# Antibody variants against a DUF5329 protein

The target is the DUF5329 domain-containing protein from the Solemya elarraichensis gill symbiont.

Target sequence: MEQVLKKAVNFSALIIVSSASAGLQPAEQEAIDHLLNFVSQTDCKINRNGSYHDGPEAVAHIQKKYDYFKDKIGSAEEFIDYSATKSAMSGKYYLVQCGQEEPGTTREWLLDELGNYRSRKN

Starting Fv, numbered sequentially along each chain: VH: EVQLLESGGDLIQPGGSLRLSCAASGVTLSKYYMSWVRQAPGKGLEWVSIILDSGETYYADSVKGRFTISRDNSKNTLYLQMHSLRAEDTAVYYCARSDDVKGMDVWGKGTTVTVSS VL: DIVMTQSPSFLSASVGDRVTITCRASQGIGFILAWYQQKPGKAPKLLIQAAGKLQSGVPSRFSGSGSGTEFTLTISSLQPEDFATYYCQQHASVPLTFGQGTKVEIK

Computed backbone of the complex, before any changes:
């Protein structure tokens, strides 16, 4: 009884993935790629373990963690939690400093951008 | 090939001082986290100290104030300076490489510290 | 501090047996857990990272699973070279902590 198929054009297609596959849905992969690009282009500084890094340095570190945890990551939110939230060994949260504003966490910063991205896609 | 080689273990009396060294080859230590882990005879593994790639350091409570981890980037060598040694510091001391995502994927062979009167 | 508790502390097994070792964390650590093998007189060797990711060169009879606070290491068919002590370790926060170890001996 398959009524779906209304087709793949112009509808938000439901991603159909077997739960046994460790794969990421295409829409989630696109969101993760957006977040990586967002970090790489930022003028903000990322504090990791007390040291400040620019966008390219920060994204290189986050990419390394993403590659390491890739088979555990099933969503953009999990990407943020595992790759861009805190140092595993020290337990310190990554901070982002934009201009003269109070630093916030990279987790909140990236969750905000994820929401903006998803709103623009609709 | 990445290799770590500890040295400086010795027999010493309580209250004494020692400095352990860990010479690295095939890797730039300052790009990684480096730990000292010890194992008393017949006992399990005990983390002692870590220095992060940023240079920030942390210590187990049992050694805080007595031990200092440091790194000489020009010699690619990790150190553990130990003061006020006690009998319970008797152990094989390993250096080990890790990073933010990896566990300790490279270990040295260990150096033995014996604190006995 | 996050306390890591292994069970059992000691087990006796025969070649070919399936062996399961459990590790419990006192606080959630996600899957930031490693397993090490140590043979007498040798340094520990990393077997598994991220609770289930095998290191290069580790035989496929080793597997790991779990997240949060409960983790297992399984050896599907024990071989003579697998008689050793096994440690779990969290590296989600300092101080880094190891389980007390599980010694696997030949029956």
């Amino acid at each position: 009884m398959e009524q779906v198929l209304k087709k793949a054009v112009n509808f938000s297609a439901l991603i159909i993935v077997s739960s046994a596959s460790a794969g990421l849905q295409p829409a989630e992969q696109e969101a993760i790629d957006h977040l990586l690009n967002f970090v790489s282009q930022t003028d903000c500084k990322i504090n990791r373990n007390g040291s400040y890094h620019d966008g390219p340095e920060a994204v290189a570190h986050i990419q390394k963690k993403y590659d390491y945890f890739k088979d555990k990551i099933g969503s953009a939110e999990e990407f943020i939690d595992y790759s861009a939230t805190k140092s595993a060994m020290s337990g310190k949260y990554y901070l982002v400093q934009c201009g003269q504003e109070e630093p916030g966490t990279t987790r909140e910063w990236l969750l905000d951008e994820l929401g903006n991205y998803r709103s623009r896609k609709n | 090939e990445v290799q770590l080689l500890e040295s400086g273990g010795d027999l010493i009396q309580p209250g004494g001082s020692l400095r352990l060294s860990c010479a690295a080859s095939g890797v730039t230590l300052s790009k990684y986290y480096m730990s000292w882990v010890r194992q008393a005879p017949g006992k399990g593994l005990e983390w002692v100290s870590i220095i992060l790639d940023s240079g920030e350091t942390y210590y187990a409570d049992s050694v805080k104030g007595r031990f200092t981890i440091s790194r000489d980037n020009s010699k690619n060598t990790l150190y553990l300076q130990m003061h006020s040694l006690r009998a319970e510091d008797t152990a094989v001391y390993y250096c080990a490489r890790s990073d933010d995502v990896k566990g300790m994927d490279v270990w040295g062979k260990g150096t033995t510290v014996t604190v006995s009167s | 501090d996050i306390v890591m508790t292994q069970s059992p502390s000691f087990l006796s097994a025969s070649v070919g047996d399936r062996v399961t070792i459990t590790c419990r964390a006192s606080q959630g650590i996600g899957f930031i857990l490693a397993w090490y093998q140590q043979k007498p007189g040798k340094a520990p060797k990393l077997l598994i990272q991220a609770a289930g990711k095998l290191q290069s060169g580790v035989p496929s009879r080793f597997s790991g699973s779990g997240s949060g606070t409960e983790f297992t290491l399984t050896i599907s068919s024990l071989q003579p070279e697998d008689f050793a002590t096994y440690y779990c370790q969290q590296h989600a926060s300092v101080p880094l902590t190891f389980g007390q170890g599980t010694k696997v001996e030949i029956k």

All structures here are predictions, and every binding outcome is computed from them rather than measured.

## Around target Tyr68, Phe69 and Met89

The starting Fv is the first template. Variant 1 changes light-chain Phe31 to Tyr in CDR-L1, where the original ring rests against target Phe69, Lys72 and Tyr82. The predicted effect is negative. No reliable pose emerges, though the added hydroxyl may be hard to accommodate in this largely nonpolar contact.

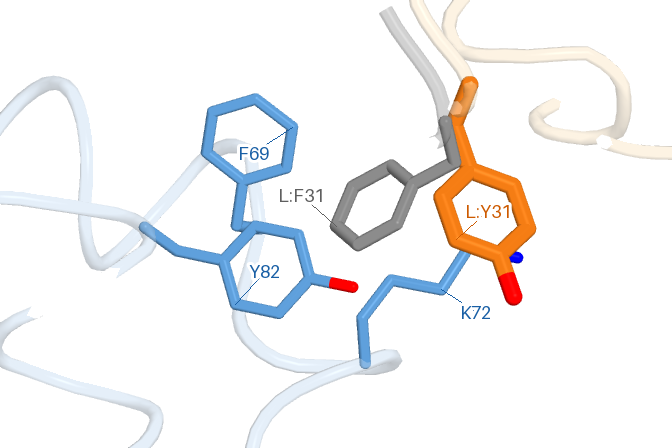
Light-chain Phe31 to Tyr, with the old side chain gray, the new one orange, and target Phe69, Lys72 and Tyr82 blue. In every panel, a dashed line is a polar contact in that particular model; only those that persist from model to model count as bonds in the text.

Variant 2 changes light-chain Gln49 to Leu, Lys53 to Leu and Val94 to His. The first two touch target Tyr68, Gln49 with a hydrogen bond, while Val94 bonds backbone to backbone with target Met89. Together they have a negative predicted effect. The pose is uncertain, and losing the glutamine's hydrogen bond is only one possible cause.

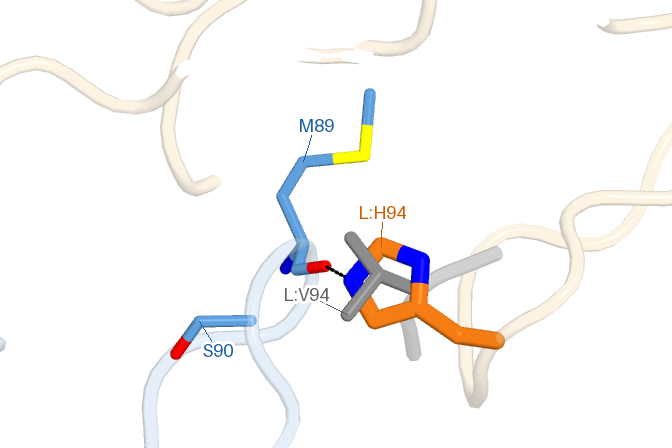
Light-chain Val94 to His beside target Met89 and Ser90.

Variant 3 combines heavy-chain Asp100 to Ile with light-chain Phe31 to Leu and Val94 to Tyr. The aspartate, in CDR-H3, forms a salt bridge with target Lys65 and hydrogen bonds to target Ser87, Tyr94 and the Ala88 backbone. The predicted effect is strongly negative, with no dependable pose. Isoleucine cannot supply those polar contacts, although the light-chain changes may also contribute.

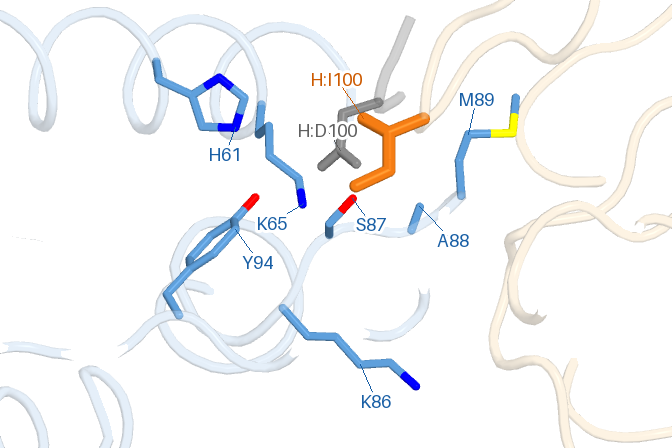
Heavy-chain Asp100 to Ile, overlaid on the template's pose, near target Lys65, Ser87, Ala88 and Tyr94.

Variant 4 joins heavy-chain Asp53 to Ser and Ser98 to Thr with light-chain Phe31 to Tyr. Asp53 pairs with target Arg48, and Ser98 grazes target Met89. A large negative effect is predicted, and the binding geometry is unresolved. Removing a salt bridge plausibly adds to the tyrosine's cost.

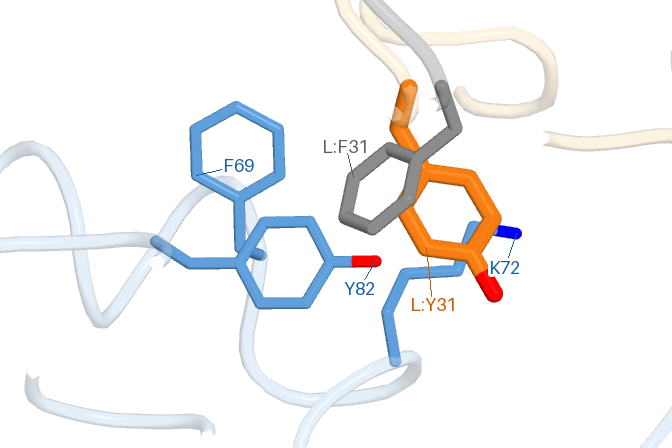
Light-chain Phe31 to Tyr among target Phe69, Lys72 and Tyr82.

Variant 5 changes light-chain Ile32 to Phe, Lys53 to Tyr and Ser93 to Tyr. The originals meet target Phe69, Tyr68 and the Ala88 backbone, respectively. The predicted effect is negative. The larger rings may crowd the interface, but there is no trustworthy pose to check.

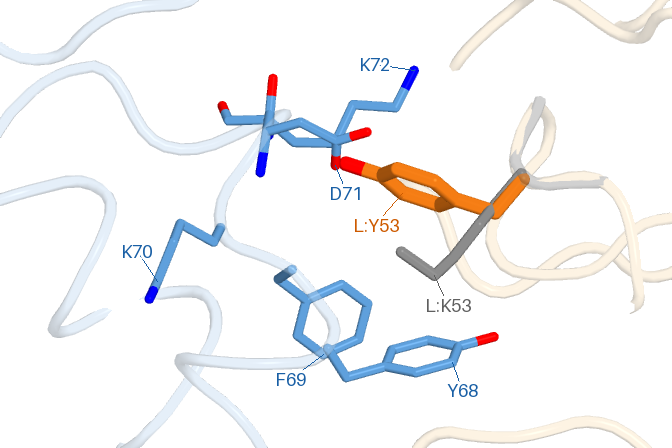
Light-chain Lys53 to Tyr, overlaid on the template's pose, near target Tyr68, Phe69 and Lys72.

Variant 6 changes only heavy-chain Ser98 to Leu, at its faint contact with target Met89. The predicted effect is strongly negative. No settled pose results, but this CDR-H3 position may need a small residue, for space or loop shape.

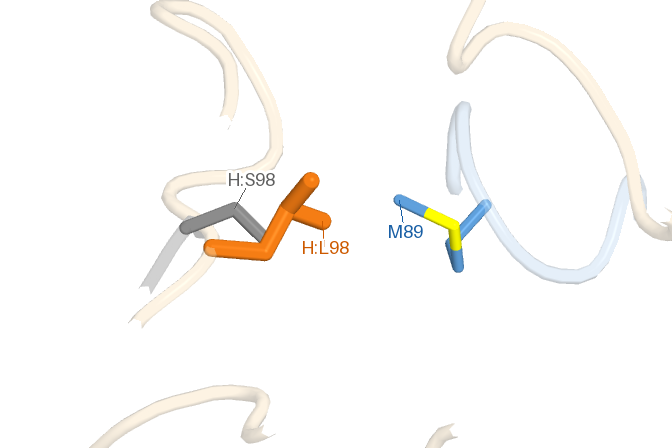
Heavy-chain Ser98 to Leu next to target Met89.

## Around target Asn49, Tyr82 and Ser90

Variant 7 pairs heavy-chain Ser54 to His with light-chain Phe31 to Met. The serine, in CDR-H2, lies against target Asn49 and hydrogen-bonds to its backbone. The pair has a negative predicted effect, so the starting Fv remains the template. Histidine may fit the serine's place poorly, though an uncertain pose leaves the cause open.

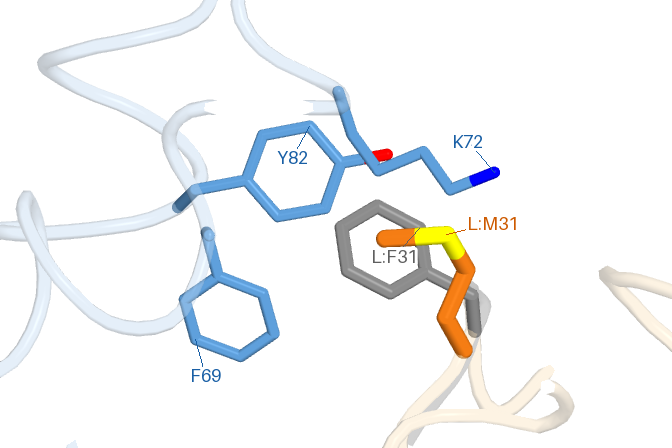
Light-chain Phe31 to Met with target Phe69, Lys72 and Tyr82.

Variant 8 changes light-chain Gly30 to Asp and His91 to Asn. The glycine has no steady contact, and the histidine leans on target Met89. The predicted effect is positive, and this variant becomes the template.

Light-chain Asp30 now hydrogen-bonds to target Tyr82, while light-chain Asn91 only brushes target Met89. Heavy-chain Asp100 trades its bond to target Tyr94 for one to the Met89 backbone. Hydrogen bonds from heavy-chain Tyr33 to target Asn49 and from light-chain Gln49 to target Tyr68 disappear. A carboxylate suits a tyrosine hydroxyl and may outweigh these losses, but neither change is tested alone.

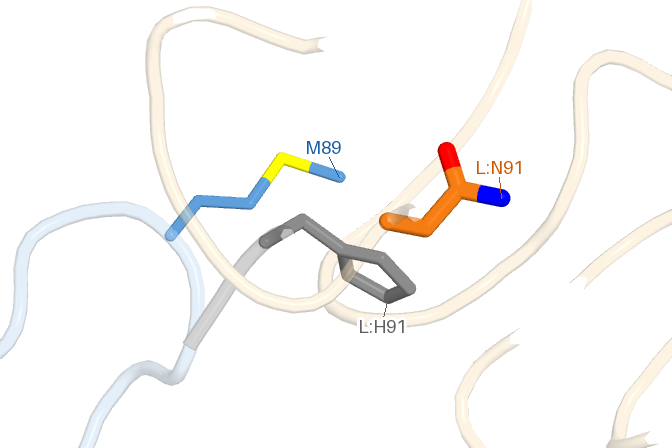
Light-chain His91 to Asn beside target Met89.

Variant 9 changes heavy-chain Tyr33 to Phe and Ile50 to Trp. Tyr33, in CDR-H1, hydrogen-bonds to target Ser87 and presses on target Met89, which Ile50 scarcely reaches. Here the predicted effect is negative. Both new rings contact Met89, and the tryptophan also meets target Ser90. However, the Ser87 bond is gone, heavy-chain Tyr58 leaves Ser90, and heavy-chain Asp100 rearranges its contacts. The added bulk may displace useful interactions.

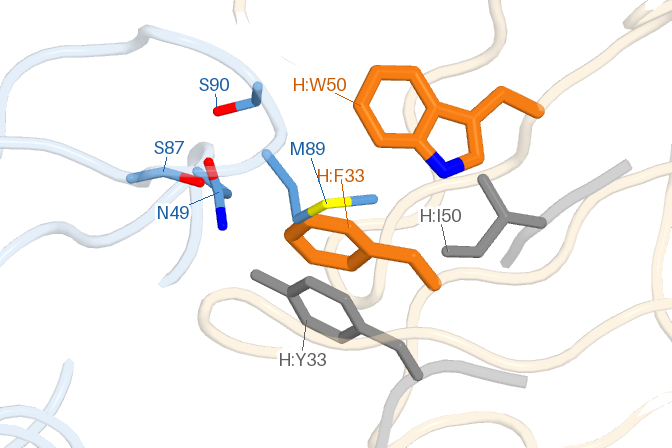
Heavy-chain Tyr33 to Phe and Ile50 to Trp with target Asn49, Ser87, Met89 and Ser90.

Variant 10 changes heavy-chain Ser54 to Val, where the template touches target Asn49. The predicted effect is negative, even though valine keeps that contact and adds target Ser51. This polar patch probably prefers a small polar partner.

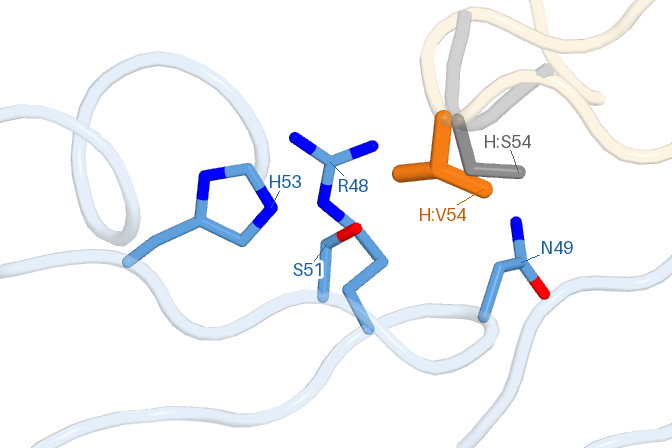
Heavy-chain Ser54 to Val near target Arg48, Asn49 and Ser51.

## CDR-H3 and the target surface from Lys65 to Lys72

Variant 11 changes heavy-chain Asp100 to Met. In this template the aspartate bonds with target Lys65, Ser87 and the backbones of Ala88 and Met89. The single change has a strongly negative predicted effect and yields no credible pose. A flexible nonpolar side chain apparently cannot replace the carboxylate.

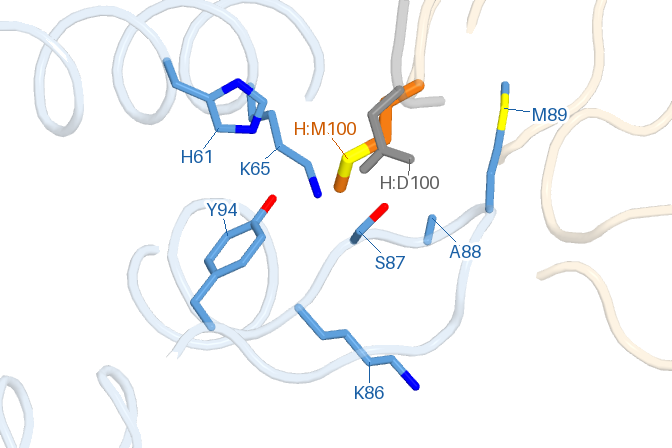
Heavy-chain Asp100 to Met, overlaid on the template's pose, near target Lys65, Ser87, Ala88 and Met89.

Variant 12 combines heavy-chain Tyr58 to Phe with light-chain Phe31 to Lys and Ser93 to His. Tyr58 touches target Ser90, Phe31 meets target Phe69, Lys72 and Tyr82, and Ser93 skims target Ala88 and Met89. A negative effect is predicted.

Neither Phe58 nor His93 holds a steady contact. Light-chain Lys31 forms a salt bridge with target Asp71, bonds through its backbone to target Tyr68 and still touches target Lys72, which now pairs with light-chain Asp30. The new charge pairs seem not to repay the lost packing.

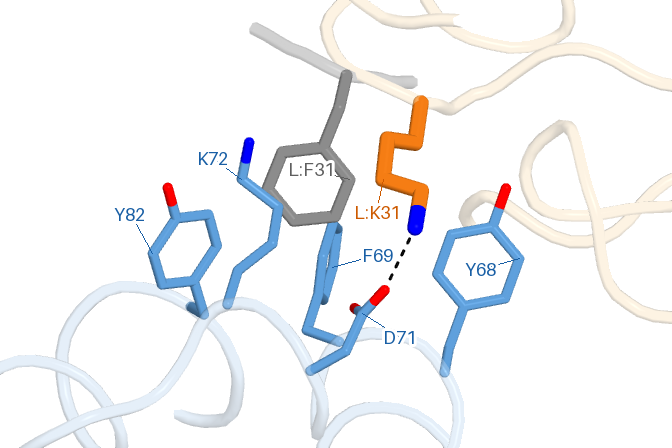
Light-chain Phe31 to Lys among target Tyr68, Phe69, Asp71, Lys72 and Tyr82.

Variant 13 changes heavy-chain Ser54 to Tyr and Asp100 to Asn, the partners of target Asn49 and Lys65. The predicted effect is strongly negative, and the pose is unreliable. Asparagine keeps aspartate's shape without its charge, which suggests that the charge matters, although the bulky tyrosine could share the blame.

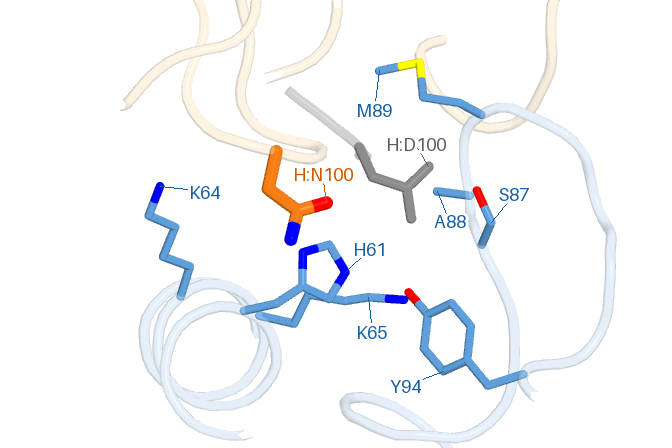
Heavy-chain Asp100 to Asn near target Lys64, Lys65, Ser87 and Tyr94.

Variant 14 changes heavy-chain Val101 to Pro. The valine sits against target Tyr68 and Phe69, and its backbone hydrogen-bonds to Tyr68. The predicted effect is strongly positive, making this the new template. Proline keeps both aromatic contacts but loses the hydrogen bond, so contacts alone do not explain the gain. Its ring may hold CDR-H3 in a shape suited to the target.

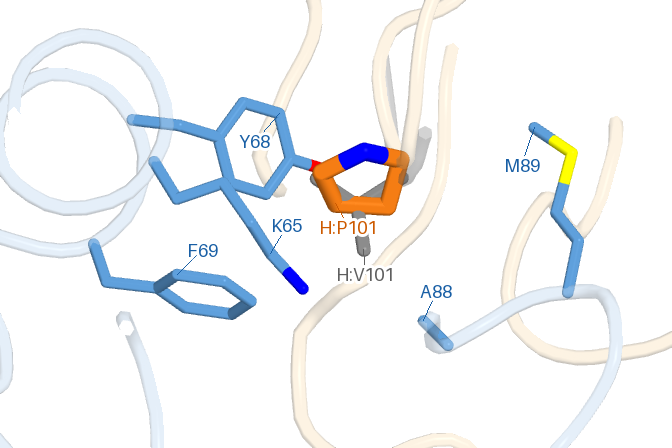
Heavy-chain Val101 to Pro with target Lys65, Tyr68 and Phe69.

## Packing at target Phe69, Met89 and Lys92

Variant 15 pairs heavy-chain Tyr33 to Trp with light-chain Ile32 to Leu. The tyrosine rests on target Met89, and the isoleucine on target Tyr68 and Phe69. A large negative effect is predicted. Tryptophan still meets Met89, but leucine retains only Phe69. Heavy-chain Asp100 loses its bond to the target Met89 backbone and gains one to target Tyr94. The larger ring may disturb the fit around this target loop.

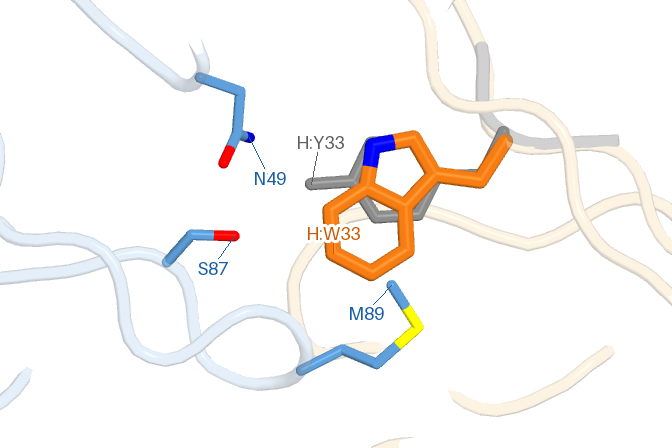
Heavy-chain Tyr33 to Trp beside target Asn49, Ser87 and Met89.

Variant 16 changes heavy-chain Tyr33 to Gln, along with light-chain Ile32 to Lys and Leu33 to Ile. The first two contact target Met89 and the Tyr68–Phe69 pair, while Leu33 hardly reaches target Tyr68. The predicted effect is strongly negative, with no convincing pose. Polar side chains probably serve these nonpolar contacts badly.

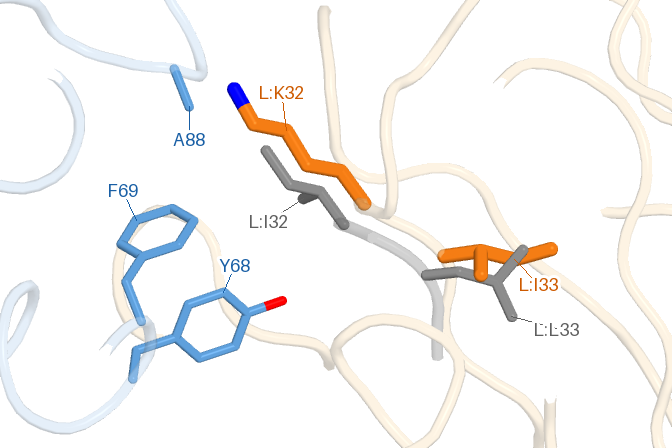
Light-chain Ile32 to Lys and Leu33 to Ile near target Tyr68, Phe69 and Ala88.

Variant 17 combines heavy-chain Glu56 to Leu with light-chain Phe31 to Ile and Ile32 to Leu. Glu56 forms a salt bridge with target Lys92, while the light-chain pair covers target Tyr68, Phe69, Lys72 and Tyr82. The predicted effect is positive, and all three changes enter the template.

Heavy-chain Leu56 lies against target Lys92, presumably using the lysine's hydrocarbon stem. Light-chain Ile31 and Leu32 both contact target Tyr68 and Phe69, with Ile31 also reaching target Lys72. Heavy-chain Asp99 and Asp100 gain packing along target His61, Lys64 and Lys65, while Asp100 loses some contact with target Ala88 and Met89. A closer fit to the helix may explain the gain, but no change is isolated. Leu32 is tolerated here, which casts suspicion on the tryptophan in variant 15.

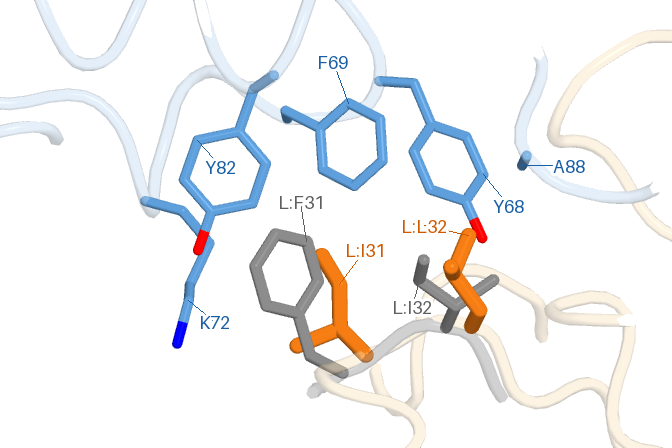
Light-chain Phe31 to Ile and Ile32 to Leu with target Tyr68, Phe69, Lys72 and Tyr82.

## The whole interface

Variant 17 is the best design overall, with a confidently modelled interface and a strongly positive predicted effect relative to the start. It carries heavy-chain Leu56 and Pro101 and light-chain Asp30, Ile31, Leu32 and Asn91.

Final sequence: VH: EVQLLESGGDLIQPGGSLRLSCAASGVTLSKYYMSWVRQAPGKGLEWVSIILDSGLTYYADSVKGRFTISRDNSKNTLYLQMHSLRAEDTAVYYCARSDDPKGMDVWGKGTTVTVSS VL: DIVMTQSPSFLSASVGDRVTITCRASQGIDILLAWYQQKPGKAPKLLIQAAGKLQSGVPSRFSGSGSGTEFTLTISSLQPEDFATYYCQQNASVPLTFGQGTKVEIK

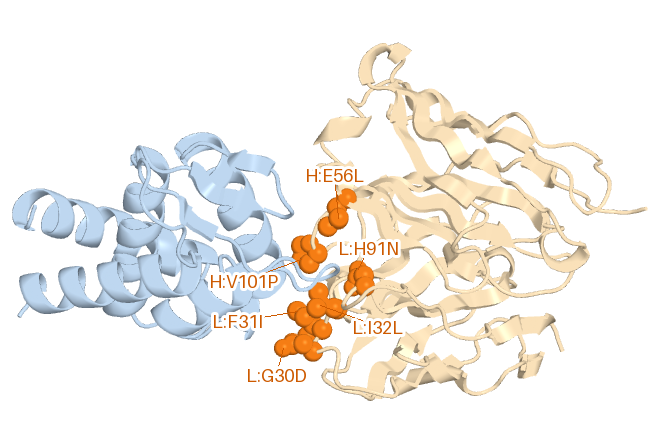
The final complex, with the target pale blue, the binder pale orange and side chains that differ from the start as orange spheres.

The predictions favor nonpolar cover for target Tyr68 and Phe69, supplied by heavy-chain Pro101 and light-chain Ile31 and Leu32. Proline is the only change shown to help on its own. They also favor acidic partners nearby: above all heavy-chain Asp100 at target Lys65, along with heavy-chain Asp99 at target Lys64, heavy-chain Asp53 at target Arg48, and light-chain Asp30 at target Lys72 and Tyr82. Target Met89 is held by heavy-chain Tyr33, light-chain Leu96 and the backbone of light-chain Val94, while target Lys92 accepts a leucine neighbor.

The predictions disfavor replacing heavy-chain Asp100, enlarging heavy-chain Ser54 or Ser98, and placing tyrosine at light-chain position 31. Every variant replacing heavy-chain Tyr33 also fares worse, though always alongside other changes. Extra bulk or a new salt bridge does not appear worth the loss of existing packing.